# Editing a minibinder against a cytochrome c domain

The target was a cytochrome c domain-containing protein from Alcanivoracaceae, possibly a single domain of it.

Target sequence: MLSALVLAACSDDSAPDTTATDKAAARDGAQLYKQYCVTCHGSGALGAPGVGKEHRLYWSHEVEEEGFDTLVQEAINGINSMPPRGGCFDCSDDEIRSTVIYMLQKSGAK

The starting design was a 69-residue helical minibinder: QSRRKRLQEFWSRAFKFFQNGVSEKELKKHIKEFAKFKKDNKDSKDKYVQRMFDWTSKGIEAVIKKLLQ

The predicted pose of the binder on its target:
Amino acid sequence: MLSALVLAACSDDSAPDTTATDKAAARDGAQLYKQYCVTCHGSGALGAPGVGKEHRLYWSHEVEEEGFDTLVQEAINGINSMPPRGGCFDCSDDEIRSTVIYMLQKSGAK
Amino acid sequence: QSRRKRLQEFWSRAFKFFQNGVSEKELKKHIKEFAKFKKDNKDSKDKYVQRMFDWTSKGIEAVIKKLLQ
């Protein structure tokens, strides 16, 4: 019954464990990226800017030019070919913010 | 069911077609259903609805391009 050998310890389970809400299964940015965003941002589909270390300069430039808050608002409202919230229509604003943070961190942008 | 939710469903279905692939027959059915919905709602004053028509159309175009590869 335990097909969990790989997921028990070797996963990227790095969630903090001291806050009162850690066990509430709140969706984090990495989970949401994997579920809703990576299809386009991992492949460049629909002209989506890529995410990853090779895109560091692009994302650093976007943060410098527009600001983090603007990038989050564009994700929430939809921009160009990206629909509102990247298609996670029931994601909260905070969940979208966490997802944008994850994308910037994964790309090494400041 | 609201028009906004229906449009989100049209977009989400196109997204799943893009992720998973789709038959030409099923894609044509989706396009026909979306075209009818768009015709029935083209005069909506809801800006979200109008923008979602655009986003869903772009999603369908992406599916078509992928199918033609």

The site on the target combined helical residues, including Tyr36, Thr39 and Asn77, with loop residues at Ala45 and Leu46, from Gly78 to Pro84, and around Phe89. Every structure and change in binding described here came from computation, and none was measured. Each step edited the best design so far, called the working design.

## Step 1: Trp55Lys and Lys58Met

With Trp55Lys and Lys58Met, the binder was predicted to underperform the starting design. The edits swapped an aromatic ring for a charge at one position in helix 3 and removed a charge a turn later. Neither design could be placed reliably on the target, so contacts could not explain the result. Both edits were dropped.

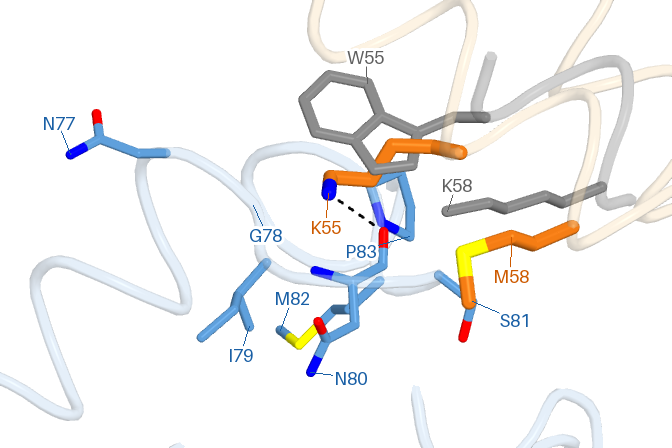
Trp55Lys and Lys58Met near target Asn77 to Pro83, with old side chains in gray, new ones in orange and target residues in blue. In every panel, a dashed line is a polar contact in that particular model; some don't hold up in repeat predictions, and the text doesn't count them.

## Step 2: Gln8Glu and Phe15His

The predicted effect of Gln8Glu and Phe15His, both in helix 1, was to strengthen binding. The binder now took up a well-defined position, with Glu8 against target Phe89 and His15 against target Tyr36 and Thr39. His15 also hydrogen-bonded to Thr39, which a phenylalanine ring cannot do. That bond may have helped, though neither edit was tested alone. Both were kept.

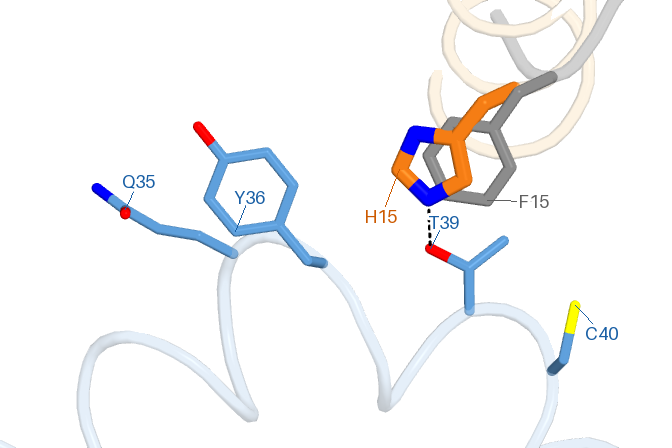
Phe15His beside target Gln35, Tyr36, Thr39 and Cys40.

## Step 3: Glu8Arg, Arg51Gly and Lys58Phe

Modelled engagement by the Glu8Arg, Arg51Gly and Lys58Phe variant waned sharply, and its placement became uncertain. Previously, Glu8 had met target Phe89, while in helix 3 Arg51 had grazed target Asn77 and Gly78 and Lys58 had rested on target Ser81. The charge changes or a helix-loosening glycine could have been responsible. The set was discarded.

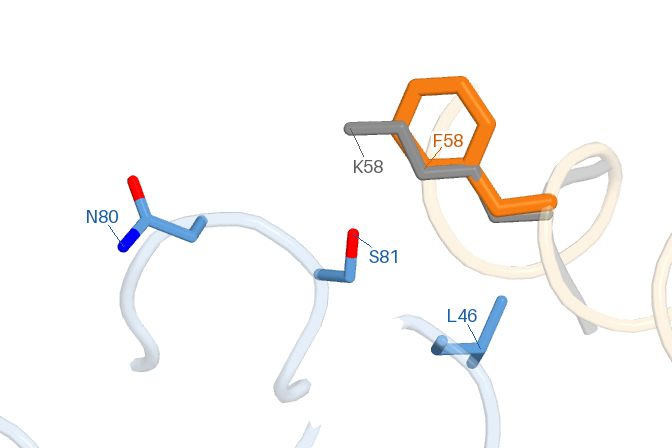
Lys58Phe, overlaid on the earlier design's pose, near target Leu46, Asn80 and Ser81.

## Step 4: Phe18Leu

Phe18Leu was predicted to leave the binder holding the target more tightly. In helix 1, phenylalanine had touched target Thr39 and Ala45, whereas leucine reached only Thr39. Binder Gln19 also lost its hydrogen bond to Thr39. These losses did not explain the gain, although the smaller side chain may have fitted more comfortably. Leu18 joined the working design.

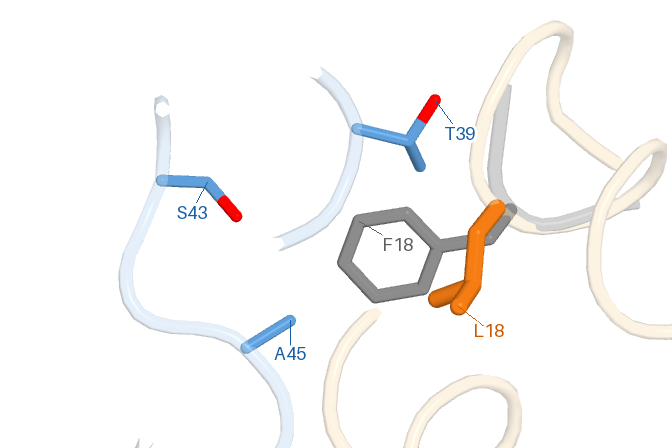
Phe18Leu beside target Thr39, Ser43 and Ala45.

## Step 5: Glu8Pro, Met52Ala and Gly59Ala

The Glu8Pro, Met52Ala and Gly59Ala variant was expected to bind far less avidly than the working design. Glu8 and Met52 had met target Phe89 from helices 1 and 3, and Gly59 had skimmed target Leu46. Afterwards no dependable binding mode emerged. Proline may have distorted helix 1, or alanine fallen short of Phe89. None of the edits was retained.

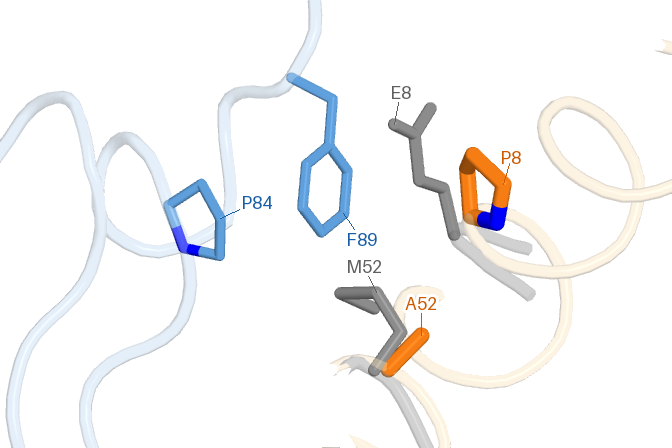
Glu8Pro and Met52Ala, overlaid on the earlier design's pose, near target Pro84 and Phe89.

## Step 6: Leu7Thr, Gln50Leu and Trp55Phe

The combination of Leu7Thr, Gln50Leu and Trp55Phe outperformed the working design in the predictions. Positions 7 and 50, in helices 1 and 3, made no lasting target contact before or after. Phe55 preserved tryptophan's packing along target Ser81 to Pro84, but gave up contact with Gly78 and hydrogen bonds to the Asn80 and Met82 backbone.

Meanwhile, binder Arg51 gained a hydrogen bond to the backbone of target Asn77, and binder Met52 reached target Pro84. Perhaps the smaller ring let helix 3 settle better, but its contribution was not isolated. All three edits were carried forward.

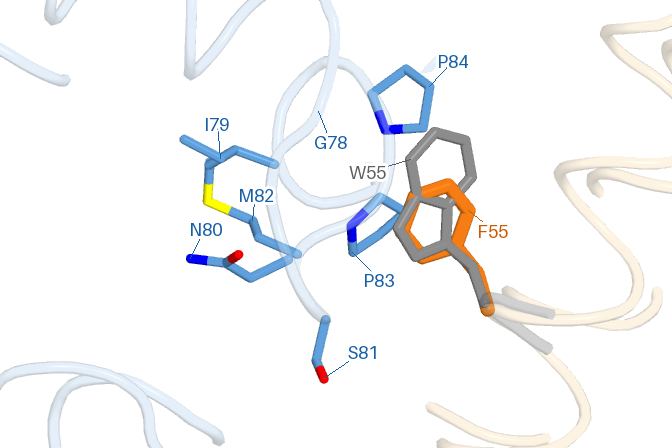
Trp55Phe against the target loop from Gly78 to Pro84.

## Step 7: Lys28Glu

Lys28Glu left predicted binding about as it was. Neither side chain at this helix 2 position made steady contact with the target, which may be why reversing the charge mattered little. The working design kept Lys28.

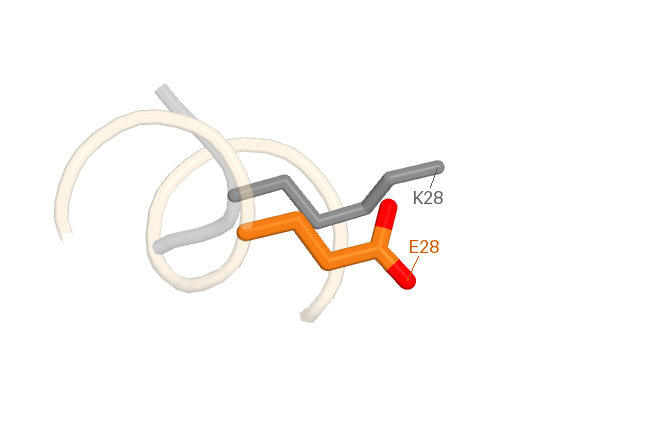
Lys28Glu, with no target residue close enough to draw.

## Step 8: Glu8Val, Leu18Phe and Met52His

With Glu8Val, Leu18Phe and Met52His, computed engagement fell steeply. Glu8 had contacted target Phe89, Met52 had lain against target Pro84 and Phe89, and Leu18 had brushed target Thr39. The variant had no reliable placement. It undid step 4 and put a polar ring where flexible methionine had met a nonpolar patch, and either could have hurt. It was set aside.

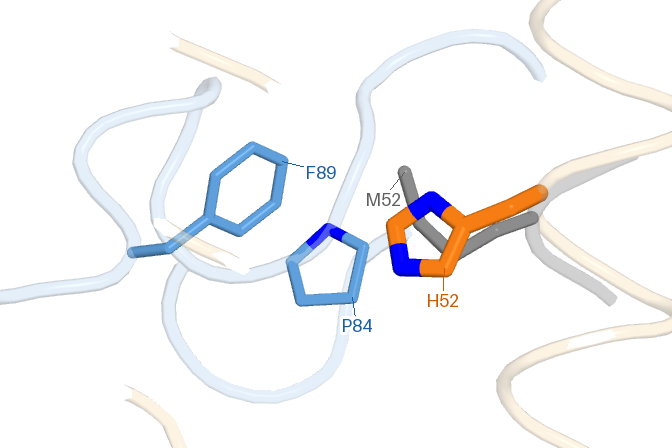
Met52His, overlaid on the earlier design's pose, near target Pro84 and Phe89.

## Step 9: Arg51Lys, Met52Ile and Ala62Gly

Arg51Lys, Met52Ile and Ala62Gly, all in helix 3, were predicted to leave the binder far less tightly bound. Arginine's forked tip can donate several hydrogen bonds, and Arg51 had bonded to the backbone of target Asn77 and Gly78. Lysine kept only the Asn77 bond while adding contact with target Pro84. Ile52 still met target Pro84 and Phe89, but Gly62 scarcely reached target Leu46, where alanine had packed. The lost bond and lost methyl group were both plausible costs. The edits were dropped.

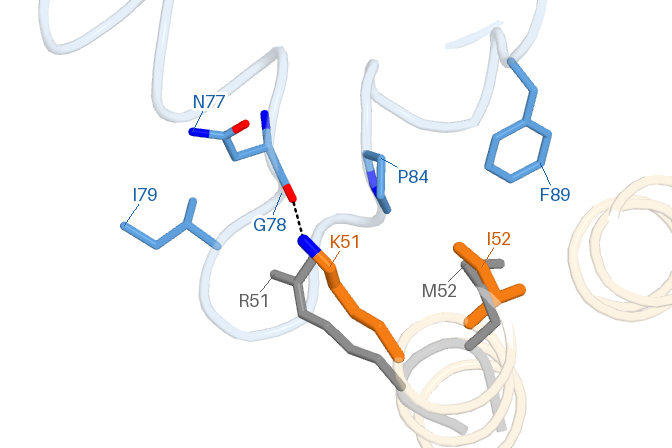
Arg51Lys and Met52Ile near target Asn77, Gly78, Pro84 and Phe89.

## Step 10: Phe53Ile

The Phe53Ile variant was expected to bind less avidly than the working design. Neither residue at this helix 3 position touched the target consistently, so the interface offered no explanation. The ring may have supported the binder's own fold. Phe53 stayed.

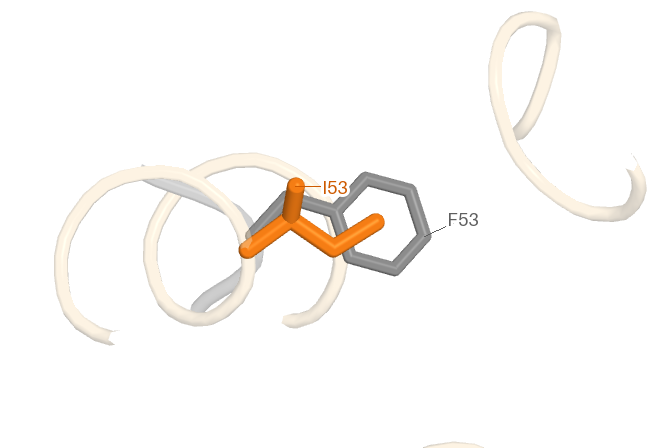
Phe53Ile, with no target residue near enough to show.

## Step 11: Gly59Leu

Gly59Leu was predicted to outperform the working design, and it was adopted. Like glycine, leucine only grazed target Leu46, so contacts did not account for the gain. Leucine favors helices much more than glycine does and may have steadied helix 3.

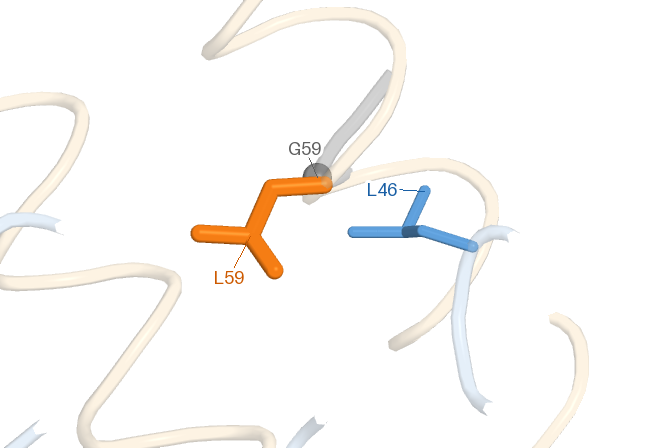
Gly59Leu beside target Leu46.

## Step 12: Arg51Tyr, Met52Gln and Phe55Tyr

The computed effect of Arg51Tyr, Met52Gln and Phe55Tyr was to weaken binding greatly. Tyr51 lost arginine's bonds to target Asn77 and Gly78 and found no steady replacement. Gln52 kept target Phe89 but lost Pro84, while Tyr55 covered the same loop residues as phenylalanine. The contacts pointed toward positions 51 and 52, without clearing Tyr55's added hydroxyl. All three edits were rejected.

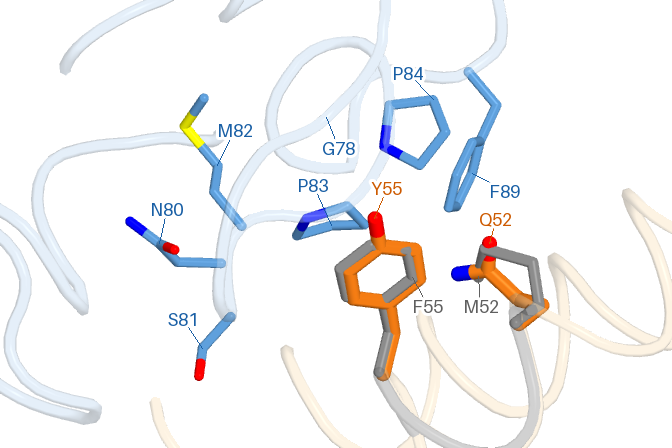
Phe55Tyr and Met52Gln near target Ser81 to Pro84 and Phe89.

## Step 13: Arg3Pro, Phe10Leu and Glu33Asp

Modelled engagement by the Arg3Pro, Phe10Leu and Glu33Asp variant intensified. Positions 3 and 10 in helix 1 and position 33 in helix 2 had no persistent target contact in either design, leaving the gain unexplained. An effect on the binder's own shape was possible. All three entered the working design.

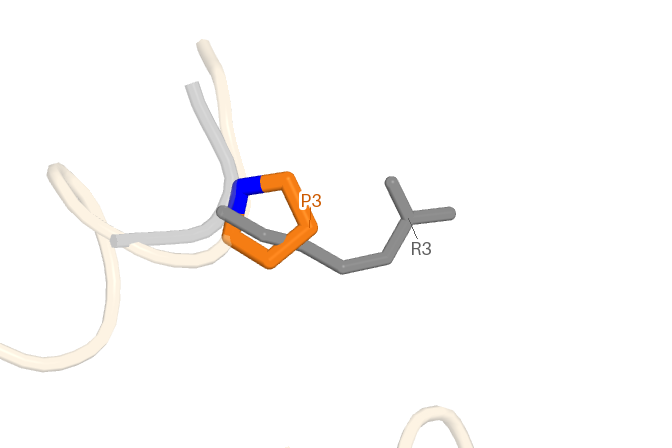
Arg3Pro, with no target residue within drawing range.

## Step 14: Glu8Gln, Trp11Phe and Tyr48Gly

Glu8Gln, Trp11Phe and Tyr48Gly were predicted to loosen the binder's hold greatly. In helix 1, Gln8 still met target Phe89, and Phe11 retained tryptophan's contacts with target Pro83, Gly87 and Phe89. In helix 3, Gly48 lost tyrosine's packing against target Pro84. Binder Arg51 also lost its bond to target Gly78, although binder Leu59 now rested on target Leu46. Removing the tyrosine ring was a plausible but unproven cause. The set was discarded.

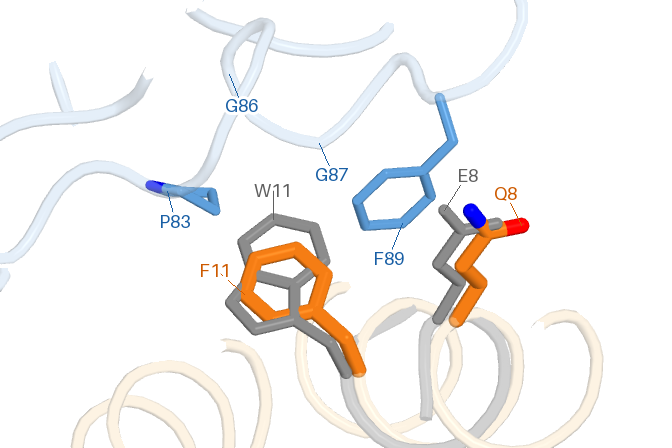
Trp11Phe and Glu8Gln near target Pro83, Gly86, Gly87 and Phe89.

## Step 15: Glu8Leu, Leu18Phe and Arg51Met

The Glu8Leu, Leu18Phe and Arg51Met variant was expected to bind far less avidly, and it could not be positioned with confidence. The old residues had engaged target Phe89, Thr39 and the Asn77–Gly78 backbone, respectively. Methionine cannot donate arginine's hydrogen bonds, and Phe18 had already fared worse than leucine, so both may have contributed. The working design was unchanged.

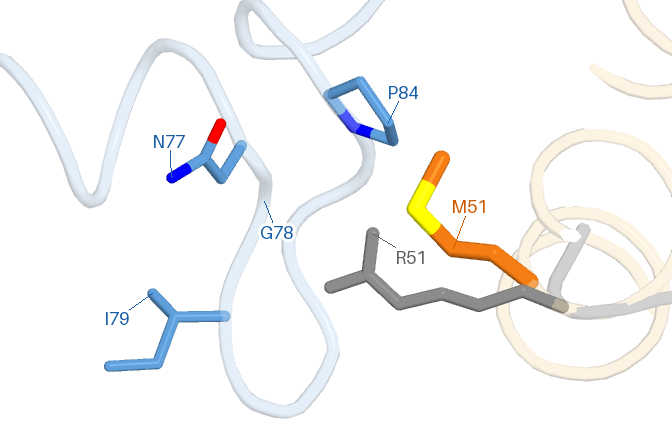
Arg51Met, overlaid on the earlier design's pose, near target Asn77, Gly78, Ile79 and Pro84.

## Step 16: Trp11Leu, Met52Leu and Leu59Trp

Together, Trp11Leu, Met52Leu and Leu59Trp were predicted to underperform the working design by a wide margin. Trp11 had covered target Pro83, Gly87 and Phe89, Met52 had shared Phe89, and Leu59 had lightly touched target Leu46. No trustworthy arrangement remained. Losing a broad ring at position 11 or crowding position 59 might have been to blame. None of the edits was kept.

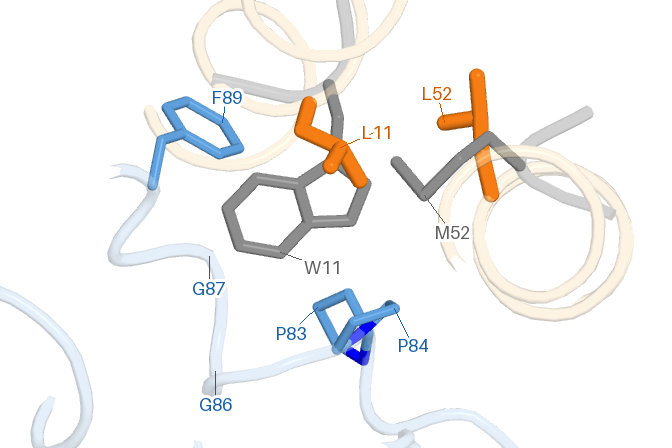
Trp11Leu and Met52Leu, overlaid on the earlier design's pose, near target Pro83, Pro84, Gly87 and Phe89.

## Step 17: Ser57Ala

Ser57Ala left computed binding essentially unchanged. This helix 3 position made no regular target contact with or without its hydroxyl, consistent with a minor role. The working design retained Ser57.

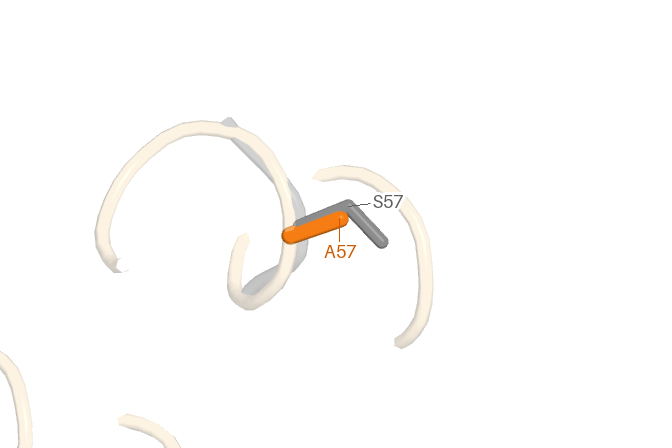
Ser57Ala, with no target residue close enough to appear.

## The final design

The best design emerged from step 13. It carried Arg3Pro, Leu7Thr, Gln8Glu, Phe10Leu, Phe15His, Phe18Leu, Glu33Asp, Gln50Leu, Trp55Phe and Gly59Leu. It was predicted to bind far better than the start, with a confidently modelled interface.

Final sequence: QSPRKRTEELWSRAHKFLQNGVSEKELKKHIKDFAKFKKDNKDSKDKYVLRMFDFTSKLIEAVIKKLLQ

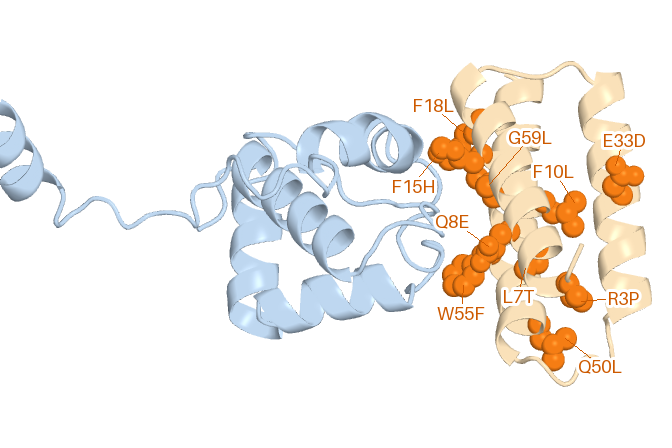
The final complex, with the target in pale blue, the binder in pale orange and side chains that differ from the start as orange spheres.

## What this target wants from a binder

The predictions favored an interface built from helices 1 and 3, with rings and nonpolar chains covering the target loop from Ser81 to Phe89. Binder Trp11 met target Pro83, Gly87 and Phe89, binder Tyr48 met Pro84, and binder Phe55 lay along Ser81 to Pro84. The binder's flexible Met52 and Glu8 also leaned on Phe89.

Hydrogen bonds accompanied that packing, from binder His15 to target Thr39 and the Tyr36 backbone, and from binder Arg51 to the target backbone at Asn77 and Gly78. Binder Lys58 and Ala62 added contact with target Ser81 and Leu46, respectively.

Single edits gave the clearest preferences in the binder: leucine over phenylalanine at 18, leucine over glycine at 59, and phenylalanine over isoleucine at 53. The predictions also argued against replacing Glu8, Trp11, Tyr48, Arg51 or Met52. Every variant that did so fared far worse, though each carried several edits, so the cost of any one replacement remained uncertain.